# Nanobody edits against a DUF3418 domain-containing protein

The target was a DUF3418 domain-containing protein from Pasteurellaceae.

Target sequence: MQCYLISINKRFDKLLQDVNRDRAVMLRVEQVSQAYQQLLAKLPKSKPHSEGVKEIPYIIEELRVSLFAQQLGTKYPISDKWILNVIRELG

Starting nanobody, numbered sequentially like the target: QVQLVESGGGLVQAGGSLRLSCAASGRTISNDLMGWFRQAPGKERDIVAAIFRSGVIKYYADSVKGRFTISRDNAKNTVYLQMNSLKPEDTAVYYCNARRVGYRSNTDSTSWGQGTQVTVSS

All structures and effects on binding were computed, with each outcome reflecting how a predictive model rated the interface, and none was measured.

## CDR3 beside target Glu62

Mutant 1 changed binder Arg99 to Val and Gly102 to Arg, and predicted binding was much weaker than for the starting template. Arg99 had formed a salt bridge with target Glu62 and lain against target Tyr76, while Gly102 had only grazed the target. Valine cannot supply that charge pairing, a possible cause, although the mutant could not be placed reliably on the target.

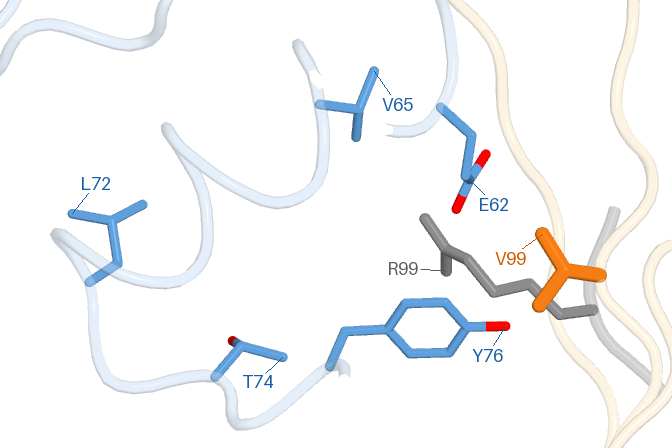
Arg99 to Val near target Glu62 and Tyr76, with the old side chain gray, the new one orange and target residues blue. In every panel, a dashed line is a polar contact in that particular model; the discussion ignores those that don't recur across predictions.

Mutant 2, Arg99 to Lys with Ser105 to Phe, left predicted binding essentially unchanged, so the template stayed. Lysine preserved the salt bridge to target Glu62 and rested on target Thr74 and Tyr76, while Phe105 found no consistent partner. Either long, positive side chain appeared to serve at position 99.

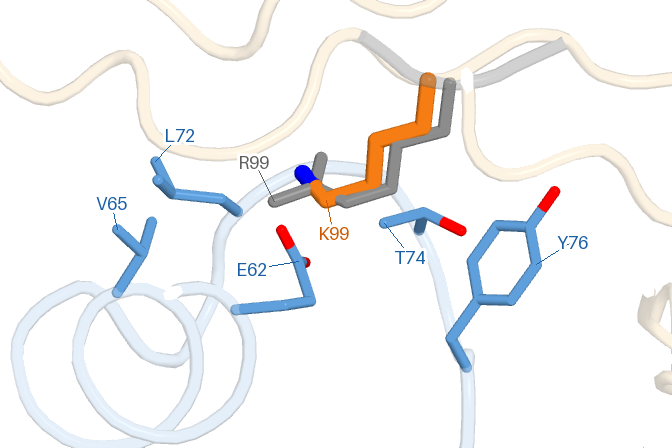
Arg99 to Lys with target Glu62, Thr74 and Tyr76.

## CDR2 and the residues around target Tyr76

In mutant 3, Phe52 to Arg and Ser54 to Arg were predicted to weaken binding. Phe52 had sat against target Glu55, Ile59, Ile78 and Trp82, and Ser54 had hydrogen-bonded to that glutamate. No dependable pose emerged, but a charge on this largely nonpolar patch may have cost more than the nearby acid could repay.

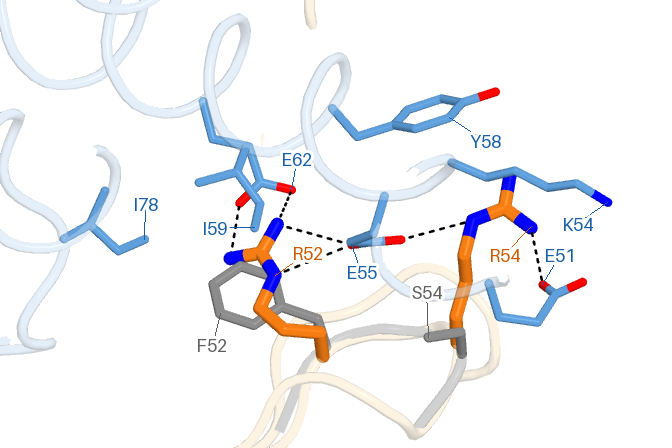
Phe52 to Arg and Ser54 to Arg near target Glu55, Ile59 and Ile78.

Mutant 4 combined Phe52 to Thr with Asn97 to Gly, and predicted binding fell sharply. The edits removed the ring covering the nonpolar patch and the CDR3 amide that hydrogen-bonded to target Tyr76. With the new pose uncertain, either loss could have been responsible.

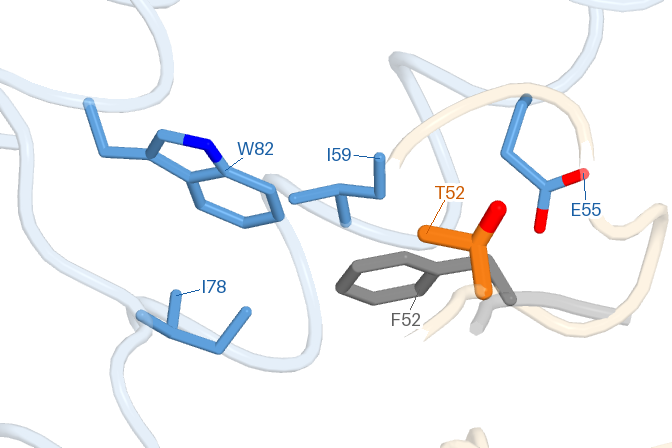
Phe52 to Thr with target Glu55, Ile59, Ile78 and Trp82.

Leu33 to Glu and Arg99 to Ser, in mutant 5, gave weaker predicted binding. Both original residues, from CDR1 and CDR3 respectively, had flanked target Tyr76. The complex was not modelled with confidence, but losing the salt bridge while bringing an acid toward an acidic surface was plausibly unfavorable.

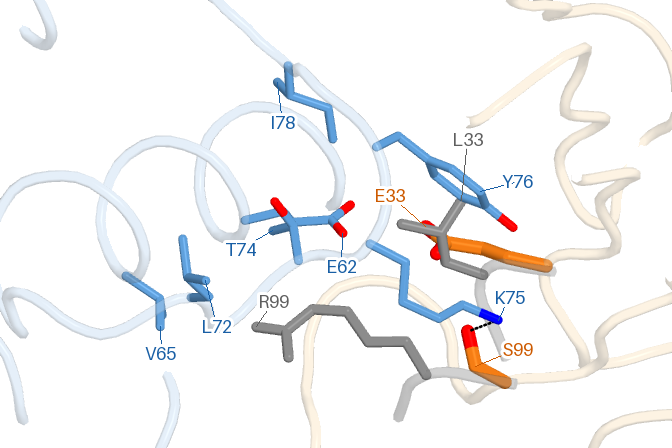
Arg99 to Ser and Leu33 to Glu near target Glu62 and Tyr76.

Mutant 6 carried Phe52 to Tyr and Tyr103 to Lys, which were predicted to weaken binding greatly. No clear pose resulted. Tyr103 had only brushed target Val65, so the added hydroxyl at position 52 may have fitted the nonpolar patch poorly, though the CDR3 edit could not be excluded.

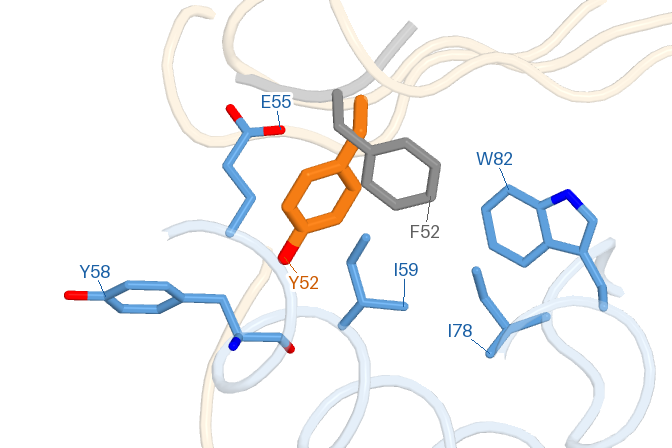
Phe52 to Tyr with target Glu55, Ile59, Ile78 and Trp82.

For mutant 7, with Gly35 to Arg, Arg99 to Phe and Ser109 to Asp, predicted binding was far weaker. The backbone of Gly35 had hydrogen-bonded to target Tyr76, whereas Ser109 had no regular contact. The placement was unresolved, but arginine probably crowded the tyrosine's pocket, and phenylalanine could not pair with target Glu62.

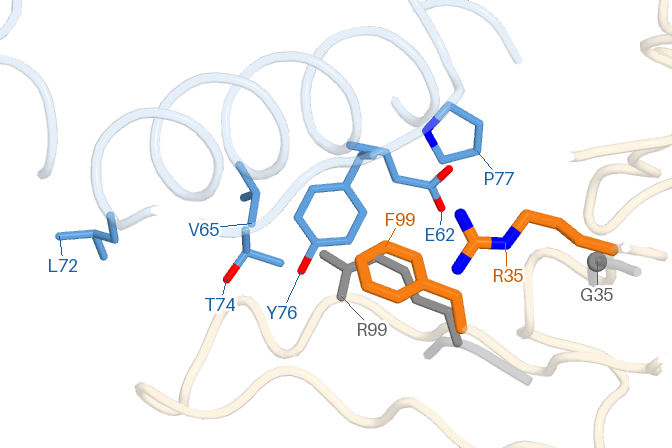
Arg99 to Phe and Gly35 to Arg near target Glu62, Tyr76 and Pro77.

Mutant 8 changed Gly35 to Lys, Ser54 to Asp and Tyr59 to Ile, and was predicted to bind much more weakly, again without a trustworthy pose. Lysine may likewise have obstructed the pocket, and aspartate may have repelled target Glu55. Isoleucine also replaced a ring that had leaned on target Pro77 and Trp82.

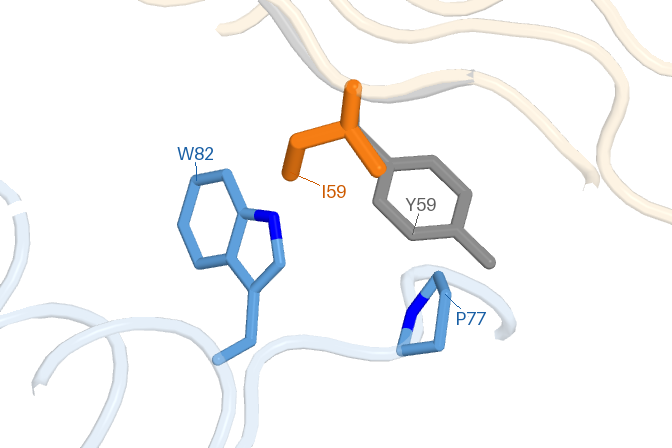
Tyr59 to Ile beside target Pro77 and Trp82, with the mutant laid onto the earlier design's pose.

Phe52 to Leu and Gly102 to Ala, in mutant 9, were predicted to weaken binding severely and left the binder's position uncertain. Leucine is nonpolar but offers less surface than phenylalanine, suggesting that hydrophobicity alone was insufficient at position 52. Alanine might also have altered the CDR3 backbone.

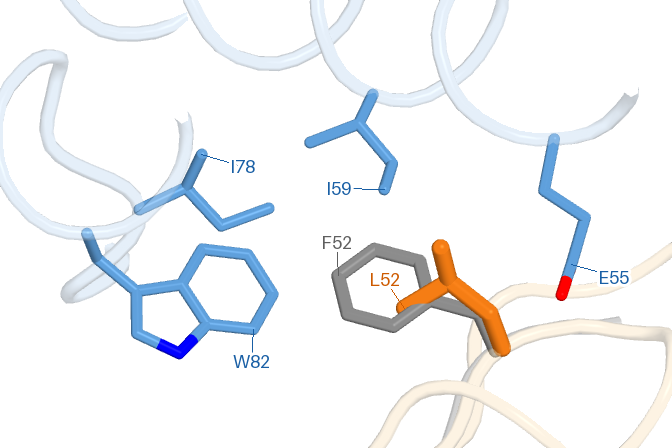
Phe52 to Leu with target Glu55, Ile59, Ile78 and Trp82.

Mutant 10 paired Asn97 to Trp with Arg104 to Tyr, and predicted binding was weaker. The pose shifted: Trp97 lay on target Tyr76 and Pro77 without asparagine's hydrogen bonds, and Tyr104 met target Arg64 and Val65. Binder Asp46 gained a salt bridge to target Lys75, and binder Arg99 a hydrogen bond to target Tyr76. However, binder Leu33 and Gly35 lost that tyrosine and binder Phe37 lost the lysine, suggesting that the bulky indole had disrupted the pocket.

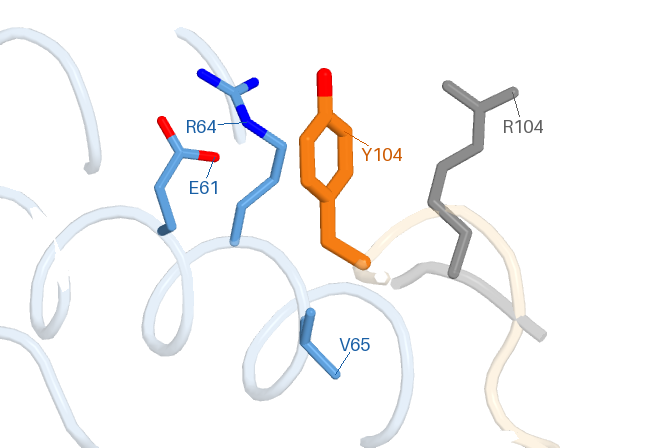
Arg104 to Tyr near target Glu61, Arg64 and Val65, with the old binder laid onto the new pose.

## CDR2 along the target helices

In mutant 11, Arg53 to His, Ser54 to Asn and Lys58 to Gly made predicted binding much weaker. Arg53 and Ser54 had both hydrogen-bonded to target Glu55, and Arg53 had also touched target Tyr58; binder Lys58 had been peripheral. No firm pose was obtained, but the edits may have distorted this CDR2 turn.

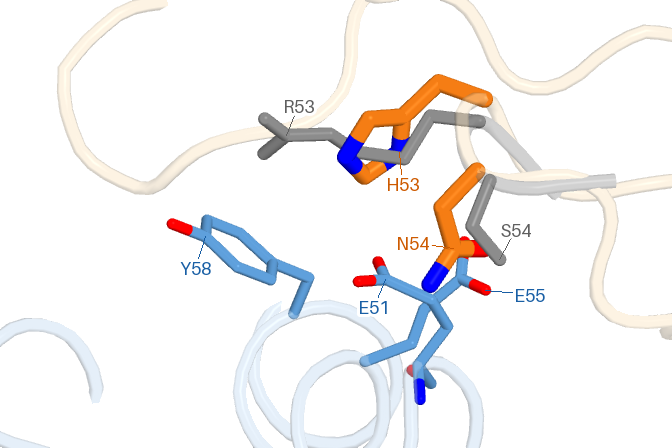
Ser54 to Asn and Arg53 to His near target Glu51, Glu55 and Tyr58, with the mutant laid onto the earlier design's pose.

Mutant 12, Ser54 to Asn with Ile57 to Leu, was also predicted to weaken binding greatly and could not be positioned with confidence. Ile57 had nestled among target Gly52, Ile59, Trp82 and Val86, where different branching might fit badly. The recurrence of Asn54 also hinted that serine's small hydroxyl side chain mattered.

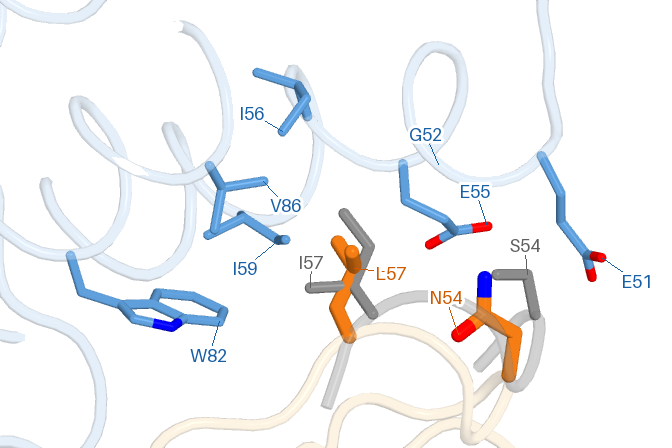
Ile57 to Leu and Ser54 to Asn near target Glu55, Ile59, Trp82 and Val86.

Mutant 13 introduced Val56 to Ile and Tyr59 to Met, which were predicted to strengthen binding. Binder Ile56 settled against target Glu51 and Gly52, which valine had hardly reached. Met59 retained target Pro77 and Trp82 and added target Ile78, while binder Arg104 closed on target Val65. Fuller nonpolar packing was the likely reason, although neither edit was tested alone. This mutant became the template.

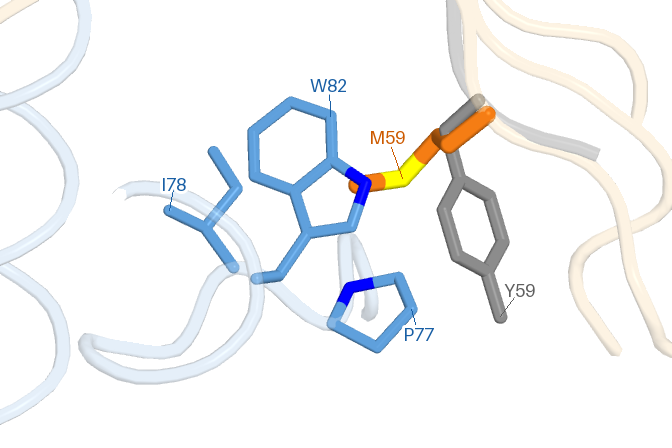
Tyr59 to Met with target Pro77, Ile78 and Trp82.

## Where CDR2 meets CDR3

Mutant 14 added Phe52 to Trp, Gly102 to Leu and Ser105 to Phe, and predicted binding was far weaker than for the new template. Trp52 kept phenylalanine's partners, but neither Leu102 nor Phe105 engaged the target steadily, and the backbone hydrogen bond from Gly102 to target Glu62 disappeared. Binder Phe37 lost target Lys75, and binder Asn106 lost its hydrogen bond to the backbone of target Leu72. These losses only partly explained so large a drop.

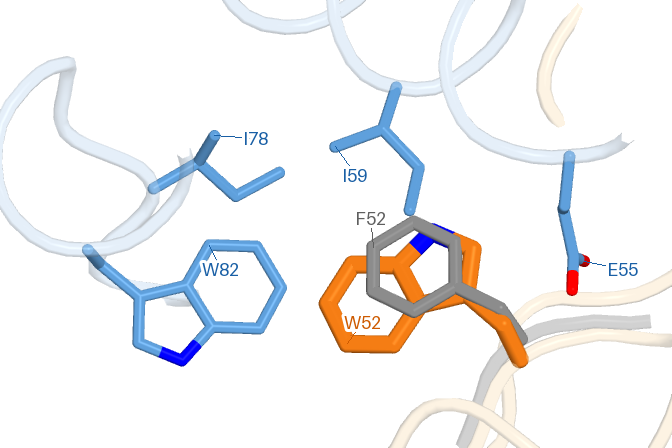
Phe52 to Trp with target Glu55, Ile59, Ile78 and Trp82.

Phe52 to Tyr, Ser54 to Tyr and Arg99 to Tyr, in mutant 15, were predicted to weaken binding drastically, with no credible pose. Together they altered the ring on the nonpolar patch, the serine bonded to target Glu55 and the charge paired with target Glu62, so no single cause could be assigned.

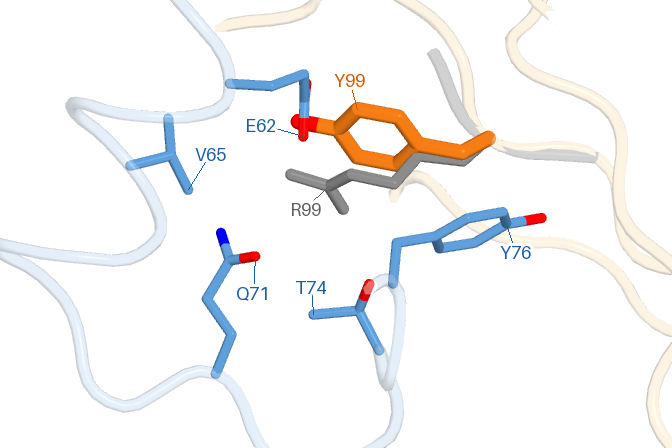
Arg99 to Tyr near target Glu62, Thr74 and Tyr76, with the mutant laid onto the earlier design's pose.

Mutant 16 combined Phe52 to Trp, Arg53 to Pro and Gly102 to Leu, and predicted binding was stronger. Trp52 kept target Ile59 and Ile78 but exchanged target Glu55 and Trp82 for Tyr58 and Glu62. Pro53 gave up arginine's hold on target Glu55 and Tyr58, and Leu102 now covered that tyrosine. Binder Ser54 packed against target Glu55, and binder Arg104 left target Val65 to form a salt bridge with target Glu62. Binder Arg99 kept its bridge but lost its packing on that glutamate, and the Asn106 hydrogen bond was lost.

This mutant differed from mutant 14 only in having Pro53 and retaining Ser105. Proline may have reshaped CDR2 or freed room for the larger side chains, but the absence of Phe105 could also have contributed. All three edits were kept.

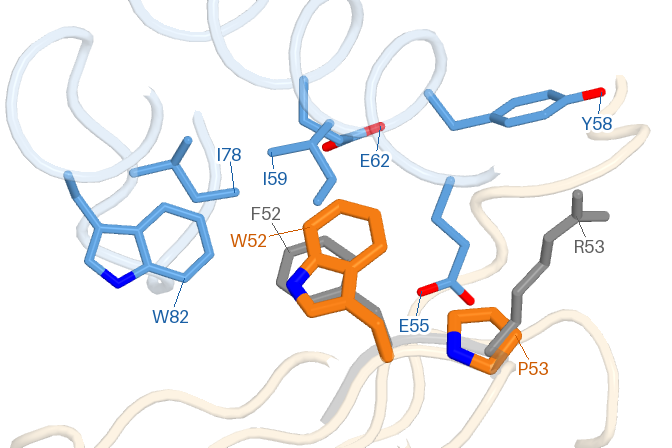
Phe52 to Trp and Arg53 to Pro near target Glu55, Tyr58, Ile59, Glu62 and Ile78.

## The interface as a whole

Mutant 16 was the best design, carrying Phe52 to Trp, Arg53 to Pro, Val56 to Ile, Tyr59 to Met and Gly102 to Leu. Its predicted binding was much stronger than that of the starting nanobody, and its interface was modelled with moderate confidence.

Final sequence: QVQLVESGGGLVQAGGSLRLSCAASGRTISNDLMGWFRQAPGKERDIVAAIWPSGIIKMYADSVKGRFTISRDNAKNTVYLQMNSLKPEDTAVYYCNARRVLYRSNTDSTSWGQGTQVTVSS

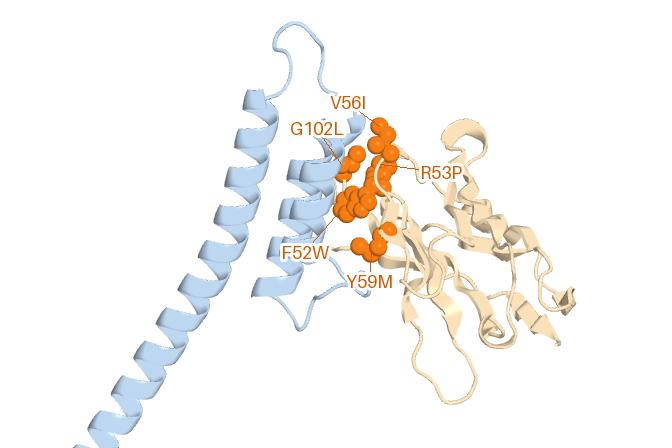
The final complex, with the target pale blue, the binder pale orange and the side chains that differ from the start as orange spheres.

The predictions favored an intact pocket for target Tyr76, lined by binder Leu33, Phe37, Ile47 and Ala50, with Gly35 leaving room and Asn97 supplying hydrogen bonds. They favored a long, positive side chain at binder position 99 for target Glu62 and serine at 54 for target Glu55. The nonpolar surface around target Ile59, Ile78 and Trp82 suited phenylalanine or tryptophan at binder position 52, isoleucine at 57 and methionine at 59, with isoleucine at 56 extending the contact. Trp52 and Leu102 were favored only in the mutant with Pro53 and Ser105.

Although edits were always tested in combination, the predictions argued against long, charged side chains at binder position 35, an acid at 33, glycine or tryptophan at 97, an uncharged residue at 99, replacing Ser54, and small, charged or hydroxyl-bearing side chains at 52.